# Editing a nanobody against a Rhodospirillales surface antigen

How does a binder grip a surface built largely from β-strands, where glycine, alanine and valine lie among aromatic and charged residues? It has to cover nonpolar patches while finding partners for the polar groups it buries. The target here is a putative Rickettsia 17 kDa surface antigen from Rhodospirillales, possibly one domain of it, and the binder is a 121-residue nanobody (VHH).

Target sequence: MDAADNAGLQGALRQVAAKPVDEVVGWANPDSGKRGAVKILRDGYDSDNRPCREFHSVVILDKLYQHATGFLCRQPDGAWEVADLREFPLFRRPD

Starting nanobody: QVQLVESGGGLVQAGGSLRLSCAASGFTSSSIIMYWYRQAPGKEREWVAAIFSNDGSTRYADSVKGRFTISRDNAKNTVYLQMNSLKPEDTAVYYCNVQEVTDLDTFDDYWGQGTQVTVSA

In silico complex, binder last:
Amino acid sequence: MDAADNAGLQGALRQVAAKPVDEVVGWANPDSGKRGAVKILRDGYDSDNRPCREFHSVVILDKLYQHATGFLCRQPDGAWEVADLREFPLFRRPD
Amino acid sequence: QVQLVESGGGLVQAGGSLRLSCAASGFTSSSIIMYWYRQAPGKEREWVAAIFSNDGSTRYADSVKGRFTISRDNAKNTVYLQMNSLKPEDTAVYYCNVQEVTDLDTFDDYWGQGTQVTVSA
């Protein structure tokens, strides 16, 4: 992931944090050829009673897919912060 | 169902301006990324600008940054590319492209027919 890939993903995460469960937000980087999408899976709270939303992310380059899960947790300033990111191995689809 | 129609191309002298339009219809998802690409003769197609439907944020290729502006009219489902300070190297066929995302692994790309932009010295 280059800097523009990460900016695209972070922008999508920022947008999806305000979306209903299962509503997808896509992003893309035409320079790298990467694209992806994120969606919220469920709502909950962390141990400090901050609202958290579990998300599922996929990053795609041609036929290569990388899935990830993590949490967006609400900070006191109102921002969402990523926690407990778990990336899965690259997966190549046959088409 | 999905249709993209470009217009506004033409011949202009270096330093001049043109405004391209892309009329879009038939989308079902709120997650849409709209792009302008261009392809010069004998070269590979390259992206130029993008606008994101969710927040209206924009991105530009370094070669056009500061000279081109992408914008969208949501009421008309039309995206624009304002091209200022045109150079001969901007000569290309300009394509409207839309990426529609309906789920994590469901991406559909749609392309317009292209509009010729020619910048004379």

All structures and binding effects here are computed and would need confirming by experiment. Numbering runs sequentially along each chain, not by an antibody scheme. Each candidate is built on and compared with the reference, the best design so far.

## 1. F107I+D109N

Both edits fall in the binder's CDR3 loop. Phe107 lies against target Arg35, Gly36 and Ile60, and Asp109 forms a salt bridge with that same arginine. F107I+D109N seems to diminish predicted affinity sharply, and the starting design remains the reference. No reliable bound structure emerges. Removing a flat ring and a negative charge together may undo the hold around the arginine.

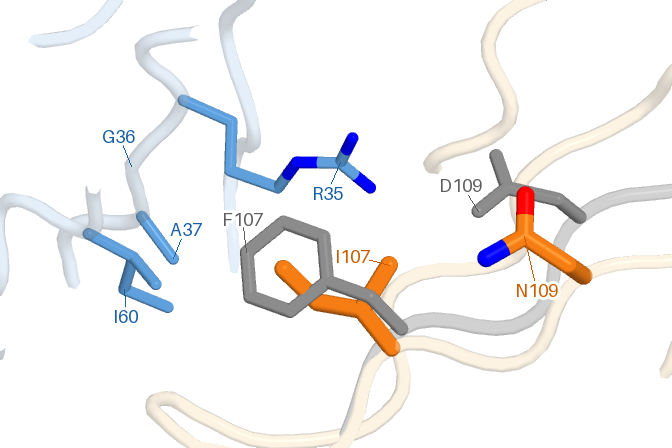
F107I+D109N near target Arg35, Gly36, Ala37 and Ile60, with old side chains gray, new ones orange and target residues blue. Only one of the repeated predictions is pictured each time, with dashes for its possible hydrogen bonds; only those that persist from model to model count as bonds in the text.

## 2. F52Y+D105E

Phe52 in CDR2 has no consistent contact, while Asp105 in CDR3 pairs with target Arg93. F52Y+D105E strengthens predicted binding, and this candidate becomes the reference. Tyr52 rests on target Ala28 and hydrogen-bonds to its backbone. Glu105 keeps the salt bridge, reaches target Tyr65 and His67, and hydrogen-bonds to the histidine. The added hydroxyl and the extra methylene could each contribute.

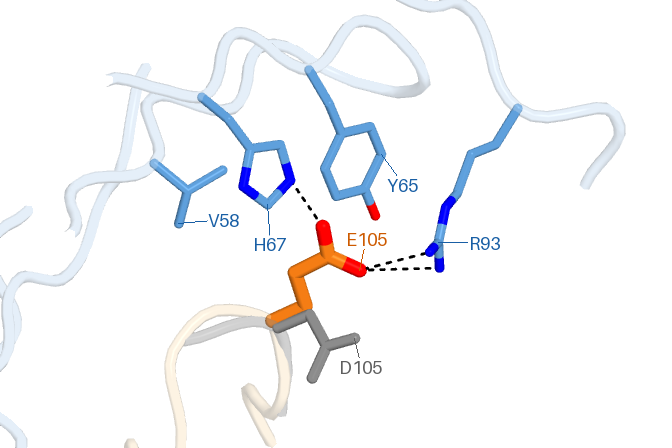
D105E beside target Tyr65, His67 and Arg93.

## 3. I33Y+Y52I

Ile33 in CDR1 sits against target Trp27, next to where the binder's Tyr52 meets target Ala28. The modelled interaction between the target and the I33Y+Y52I variant suffers, so the reference stands. The candidate has no dependable placement. Isoleucine cannot supply the tyrosine's side-chain hydrogen bond, and a ring at 33 may crowd the tryptophan.

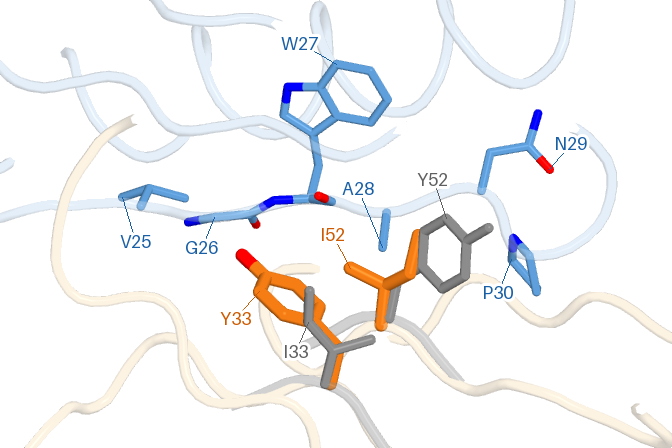
I33Y+Y52I laid onto the earlier pose, near target Gly26, Trp27 and Ala28.

## 4. S31H+N54L

Ser31 in CDR1 hydrogen-bonds to the backbone of target Gly26. Asn54 in CDR2 touches target Gly11 and Gln15, with a backbone hydrogen bond to the latter. The modelled interface after S31H+N54L is plausibly less stable, and neither edit is kept. His31 bonds instead to target Glu23 and the Val24 backbone, Leu54 meets target Val25, and the binder's Arg59 loses a salt bridge to target Asp31. This suggests a shifted binder whose new contacts do not repay the old.

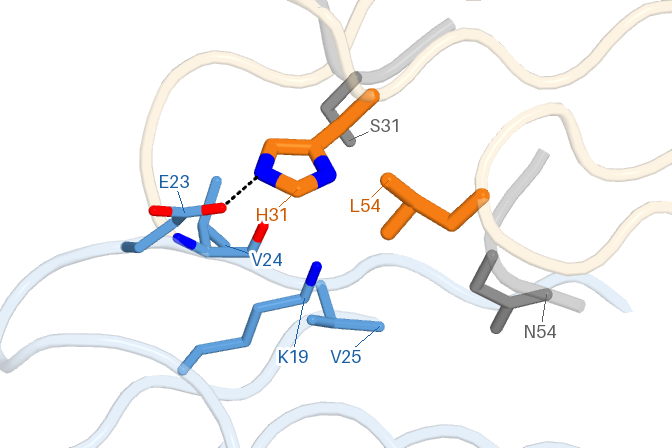
S31H+N54L near target Glu23, Val24 and Val25, with the old binder laid onto the new pose.

## 5. D55T+L104E

Asp55 in CDR2 only grazes target Arg14 and Gln15. Leu104 in CDR3 nestles among target Ala37, Val38, Lys39, His56 and Val58. D55T+L104E is predicted to be strongly detrimental relative to the reference, and is dropped. No convincing complex forms. Burying a carboxylate in this largely nonpolar patch is probably costly even with a lysine nearby, though the threonine may share the blame.

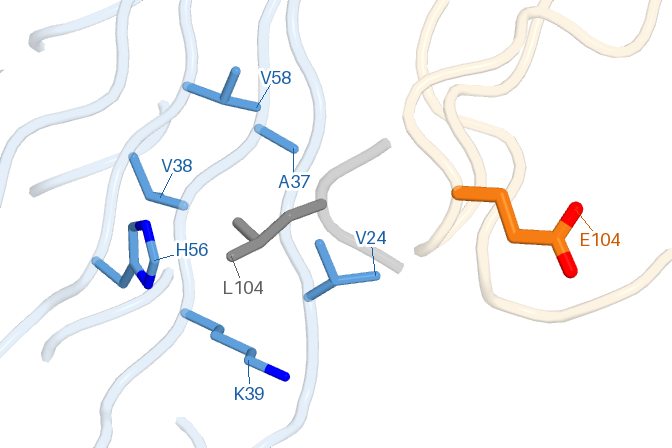
L104E laid onto the earlier pose, among target Ala37, Val38, Lys39, His56 and Val58.

## 6. D103N+L104I

Asp103 in CDR3 forms a salt bridge with target Lys39, beside the patch that the binder's Leu104 fills. After D103N+L104I, the binder is expected to hold the target more loosely than the reference does, so both edits are set aside. Asn103 retains a hydrogen bond to the lysine, and Ile104 touches the same residues as leucine. The lost charge pairing is a likely cost, and isoleucine's earlier branching may be another.

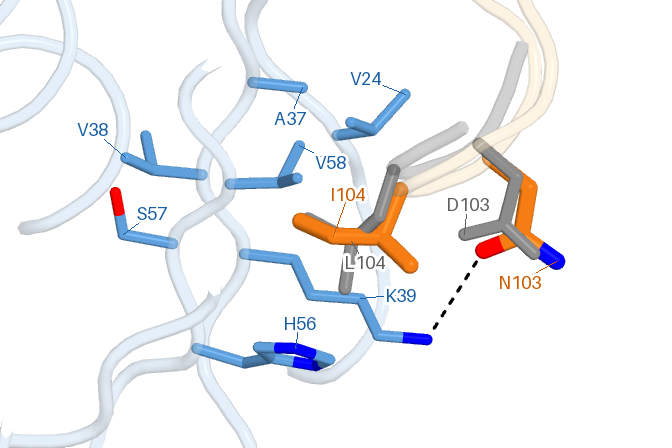
D103N+L104I near target Ala37, Lys39, His56 and Val58.

## 7. Y52I+D103W

The binder's Tyr52 bonds to the backbone of target Ala28, and its Asp103 pairs with target Lys39. Y52I+D103W seems to lower computed affinity, leaving the reference in place. Ile52 touches target Pro30 and bonds to Ala28 through its own backbone, while Trp103 merely brushes target Val24. The large ring appears to offer little in exchange for the salt bridge.

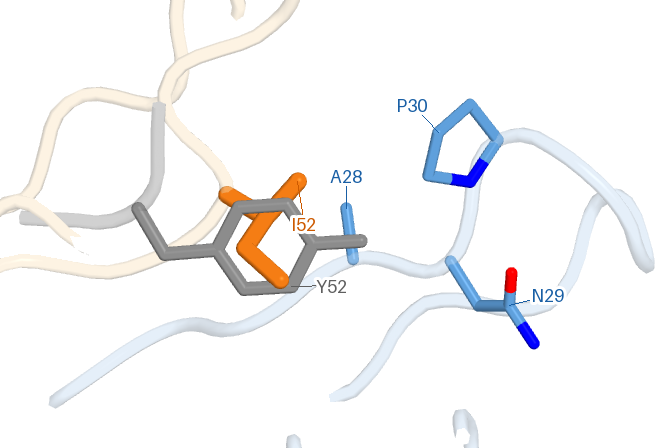
Y52I beside target Ala28, Asn29 and Pro30.

## 8. S31M+A50F

The binder's Ser31 bonds to the backbone of target Gly26, and Ala50 in CDR2 has no regular partner. S31M+A50F strengthens binding in the prediction, and both edits carry forward. Met31 lies across target Val25 and Gly26, and Phe50 covers target Pro30. Framework Trp47 gains a hydrogen bond to target Asp31 as the binder's Arg59 loses its salt bridge there. The binder's Asp55 replaces Asn54 against target Gln15, and its Val101 leaves Gly26. Greater nonpolar coverage plausibly outweighs the losses.

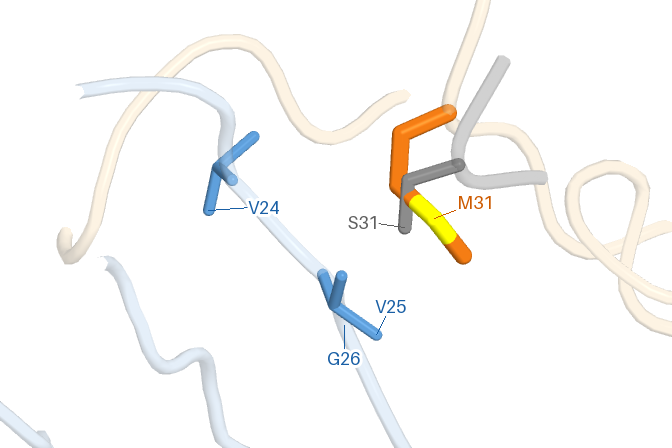
S31M beside target Val24, Val25 and Gly26.

## 9. Y35F+F107S

Tyr35 in CDR1 rests on target Pro30, while the binder's Phe107 spans target Arg35, Gly36, Ala37 and Ile60. The predicted interaction with the Y35F+F107S variant suffers greatly, and the reference holds. Phe35 still meets the proline, but Ser107 makes no lasting contact. The binder's Glu105 loses its contact with target Tyr65 and its bond to His67, and its Asp55 no longer rests on target Gln15. Losing the ring at 107 is the likelier cause, since serine leaves the strand uncovered.

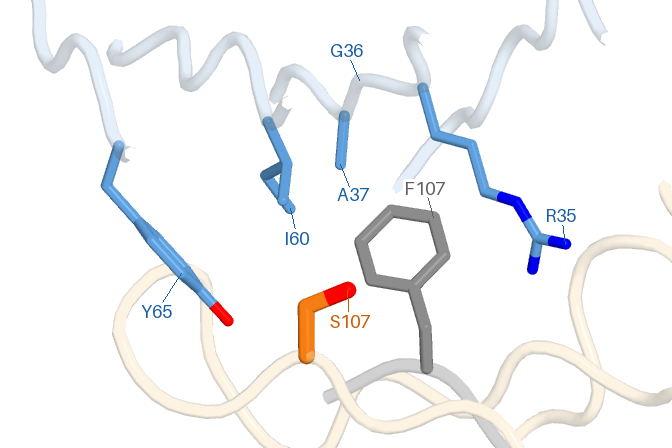
F107S near target Arg35, Gly36, Ala37 and Ile60.

## 10. D55T+F107Y

The binder's Asp55 now hydrogen-bonds to target Gln15, and its Phe107 covers the target's Gly36 patch. The modelled interface after D55T+F107Y is plausibly far less stable, so the candidate is discarded. Its position on the target is uncertain. Threonine may be a poorer partner for the glutamine, or the tyrosine hydroxyl may fit badly against the strand.

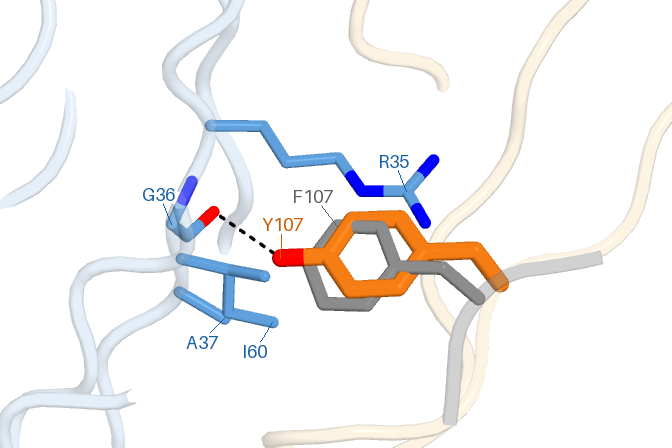
F107Y near target Arg35, Gly36, Ala37 and Ile60.

## 11. Y52A+D109Y

The binder's Tyr52 touches target Trp27 and bonds to the Ala28 backbone, while its Asp109 pairs with target Arg35. Relative to the reference, Y52A+D109Y is expected to be highly detrimental to binding and is not retained. No trustworthy pose results. Giving up a hydrogen-bonding ring and a salt bridge probably loosens two loops at once.

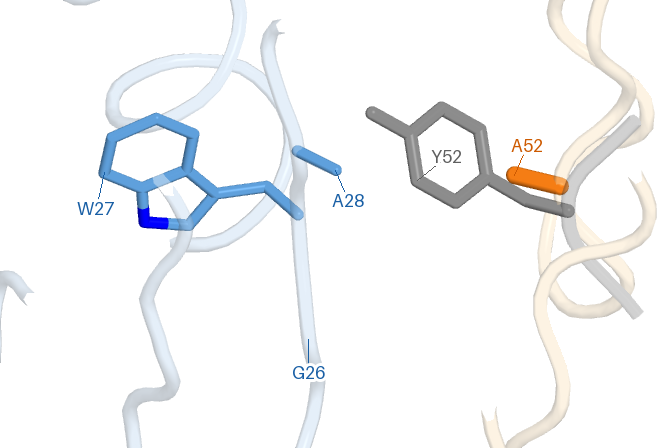
Y52A beside target Gly26, Trp27 and Ala28.

## 12. I32L+T102L

Ile32 in CDR1 has no persistent target contact, and Thr102 in CDR3 just skims target Val24. After I32L+T102L, the binder is predicted to hold on much more tightly, making this the new reference. Neither leucine adds a contact, although the binder's Val101 returns to target Gly26. The contacts do not explain so large a gain. Replacing two β-branched residues might help the loops adopt their bound shapes.

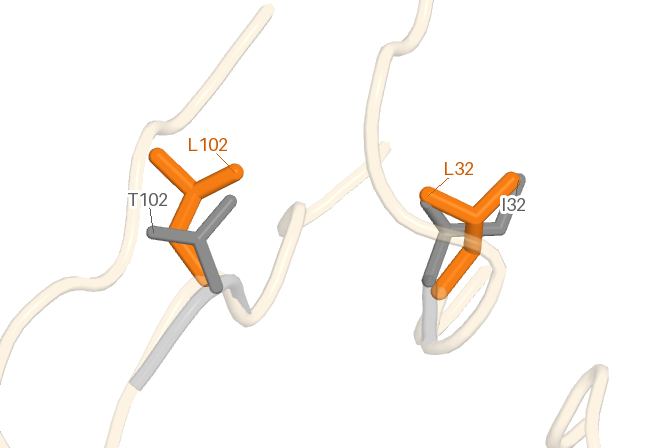
I32L+T102L, with no target residue close enough to be drawn.

## 13. Q99K+E105D

Gln99 in CDR3 lightly touches target Ala28 and Arg35, while the binder's Glu105 engages target Tyr65, His67 and Arg93. Q99K+E105D seems to diminish modelled affinity, and the reference is unchanged. Lys99 finds no stable partner, Asp105 keeps only Tyr65, and the binder's Asp109 loses its salt bridge to Arg35. Aspartate probably lacks the reach to serve both histidine and arginine, and the lysine may compete with Arg35 for Asp109.

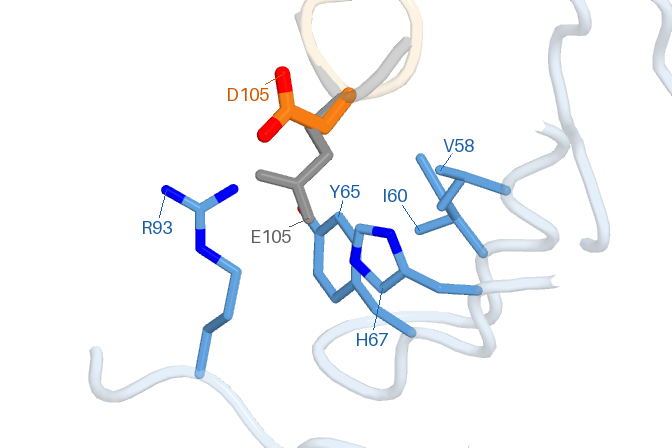
E105D near target Tyr65, His67 and Arg93.

## 14. D55Q+V101A

The binder's Asp55 bonds to target Gln15, and Val101 in CDR3 rests on target Val24 and Gly26. D55Q+V101A greatly weakens predicted binding, and neither edit goes forward. The candidate settles into no credible arrangement. Alanine may leave a gap over the strand, while glutamine changes both length and charge at 55.

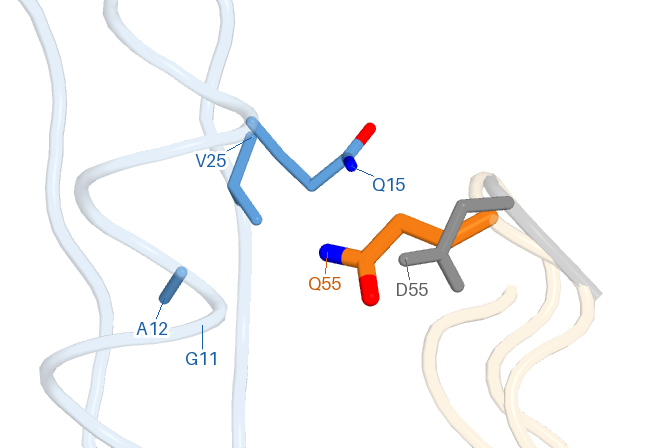
D55Q laid onto the earlier pose, near target Gly11, Ala12, Gln15 and Val25.

## 15. N54H+L104I

The binder's Asn54 makes only glancing contact with target Gln15 and Val25, and its Leu104 fills the patch around target Val58. The computed interaction with the N54H+L104I variant suffers, so the reference stays. His54 presses against both its neighbours, and Ile104 keeps leucine's partners. However, the binder loses the hydrogen bonds from Asp55 to target Gln15 and from Glu105 to target His67, plus Val101's contact with target Gly26. Either new shape could be nudging adjacent residues out of place.

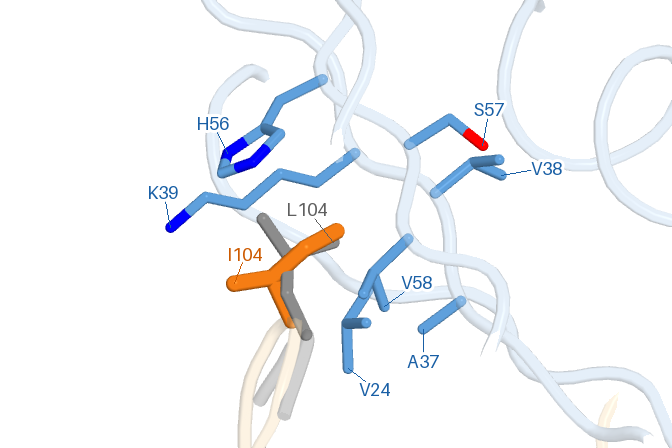
L104I among target Ala37, Val38, Lys39, His56 and Val58.

## 16. V101Y+F107W

The binder's Val101 covers target Val24 and Gly26, and its Phe107 covers target Arg35, Gly36, Ala37 and Ile60. The predicted interface after V101Y+F107W is plausibly less stable, and the pair is left behind. Tyr101 takes over the Gly36 patch and hydrogen-bonds to Arg35, while Trp107 moves toward target Val58, Tyr65 and Arg93. CDR1 and CDR2 gain some contacts, but the binder's Asp103 loses target Lys39 and its Glu105 loses Tyr65. The larger rings appear to force CDR3 into a less favorable position.

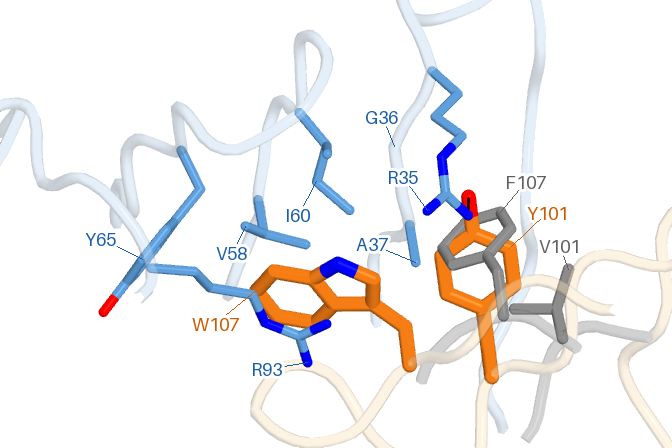
V101Y+F107W near target Arg35, Gly36, Ile60, Tyr65 and Arg93.

## 17. Y35H+F107Y

The binder's Tyr35 leans on target Pro30, and its Phe107 lies over target Gly36 and Ala37, between Arg35 and Ile60. Y35H+F107Y is predicted to be very detrimental relative to the reference, and is not adopted. His35 scarcely reaches the proline, and the binder's Trp47 loses its bond to target Asp31. Tyr107 hydrogen-bonds to the Gly36 and Ala37 backbone instead of packing there. Those bonds may not repay the burial of a hydroxyl, and thinner coverage of Pro30 could add to the loss.

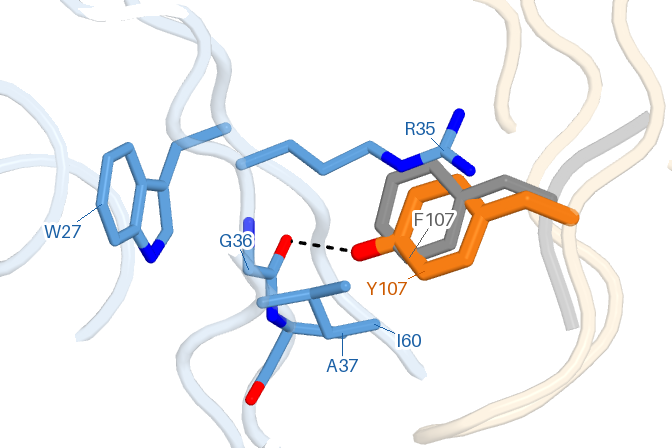
F107Y near target Arg35, Gly36, Ala37 and Ile60.

## The resulting design

The best design overall is candidate 12, carrying S31M+I32L+A50F+F52Y+T102L+D105E. Its interface is modelled with confidence, and its predicted binding is far better than that of the starting nanobody.

Final sequence: QVQLVESGGGLVQAGGSLRLSCAASGFTSSMLIMYWYRQAPGKEREWVAFIYSNDGSTRYADSVKGRFTISRDNAKNTVYLQMNSLKPEDTAVYYCNVQEVLDLETFDDYWGQGTQVTVSA

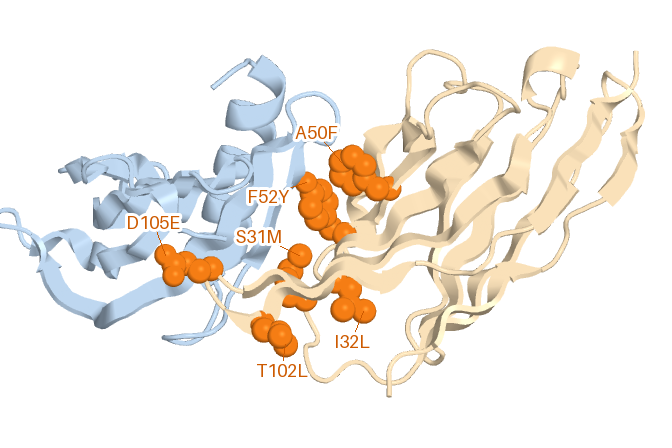
The final complex, with the target pale blue, the binder pale orange and side chains that differ from the start as orange spheres.

## What the predictions favor against this target

Every candidate pairs two edits, so preferences at single positions are inferences.

In CDR3, the predictions favor a nonpolar core edged with acids. Leu104 fills the patch around target Ala37 and Val58, Phe107 covers target Gly36 and Ile60, and Val101 sits over target Val24 and Gly26. The binder's Asp103, Glu105 and Asp109 pair with target Lys39, Arg93 and Arg35 respectively, with glutamate long enough to reach His67 too.

Elsewhere, they favor hydrophobic cover of the target stretch from Val25 to Pro30. The binder's Met31 lies on Val25 and Gly26, Ile33 and Tyr52 meet Trp27, and Tyr35, Trp47 and Phe50 gather around Pro30. Hydrogen bonds run from Tyr52 to the target's Ala28 backbone, Trp47 to target Asp31, and Asp55 to target Gln15. Leucines at binder positions 32 and 102 are favored as a pair, for reasons the contacts leave open.

The predictions argue against neutralizing the CDR3 acids, putting charge or β-branching at 104, resizing Val101, or replacing Tyr52 or Asp55. Every candidate that replaces Phe107 fares worse, even with another aromatic residue. New contacts alone are a poor guide, since several candidates gain them while losing established ones nearby.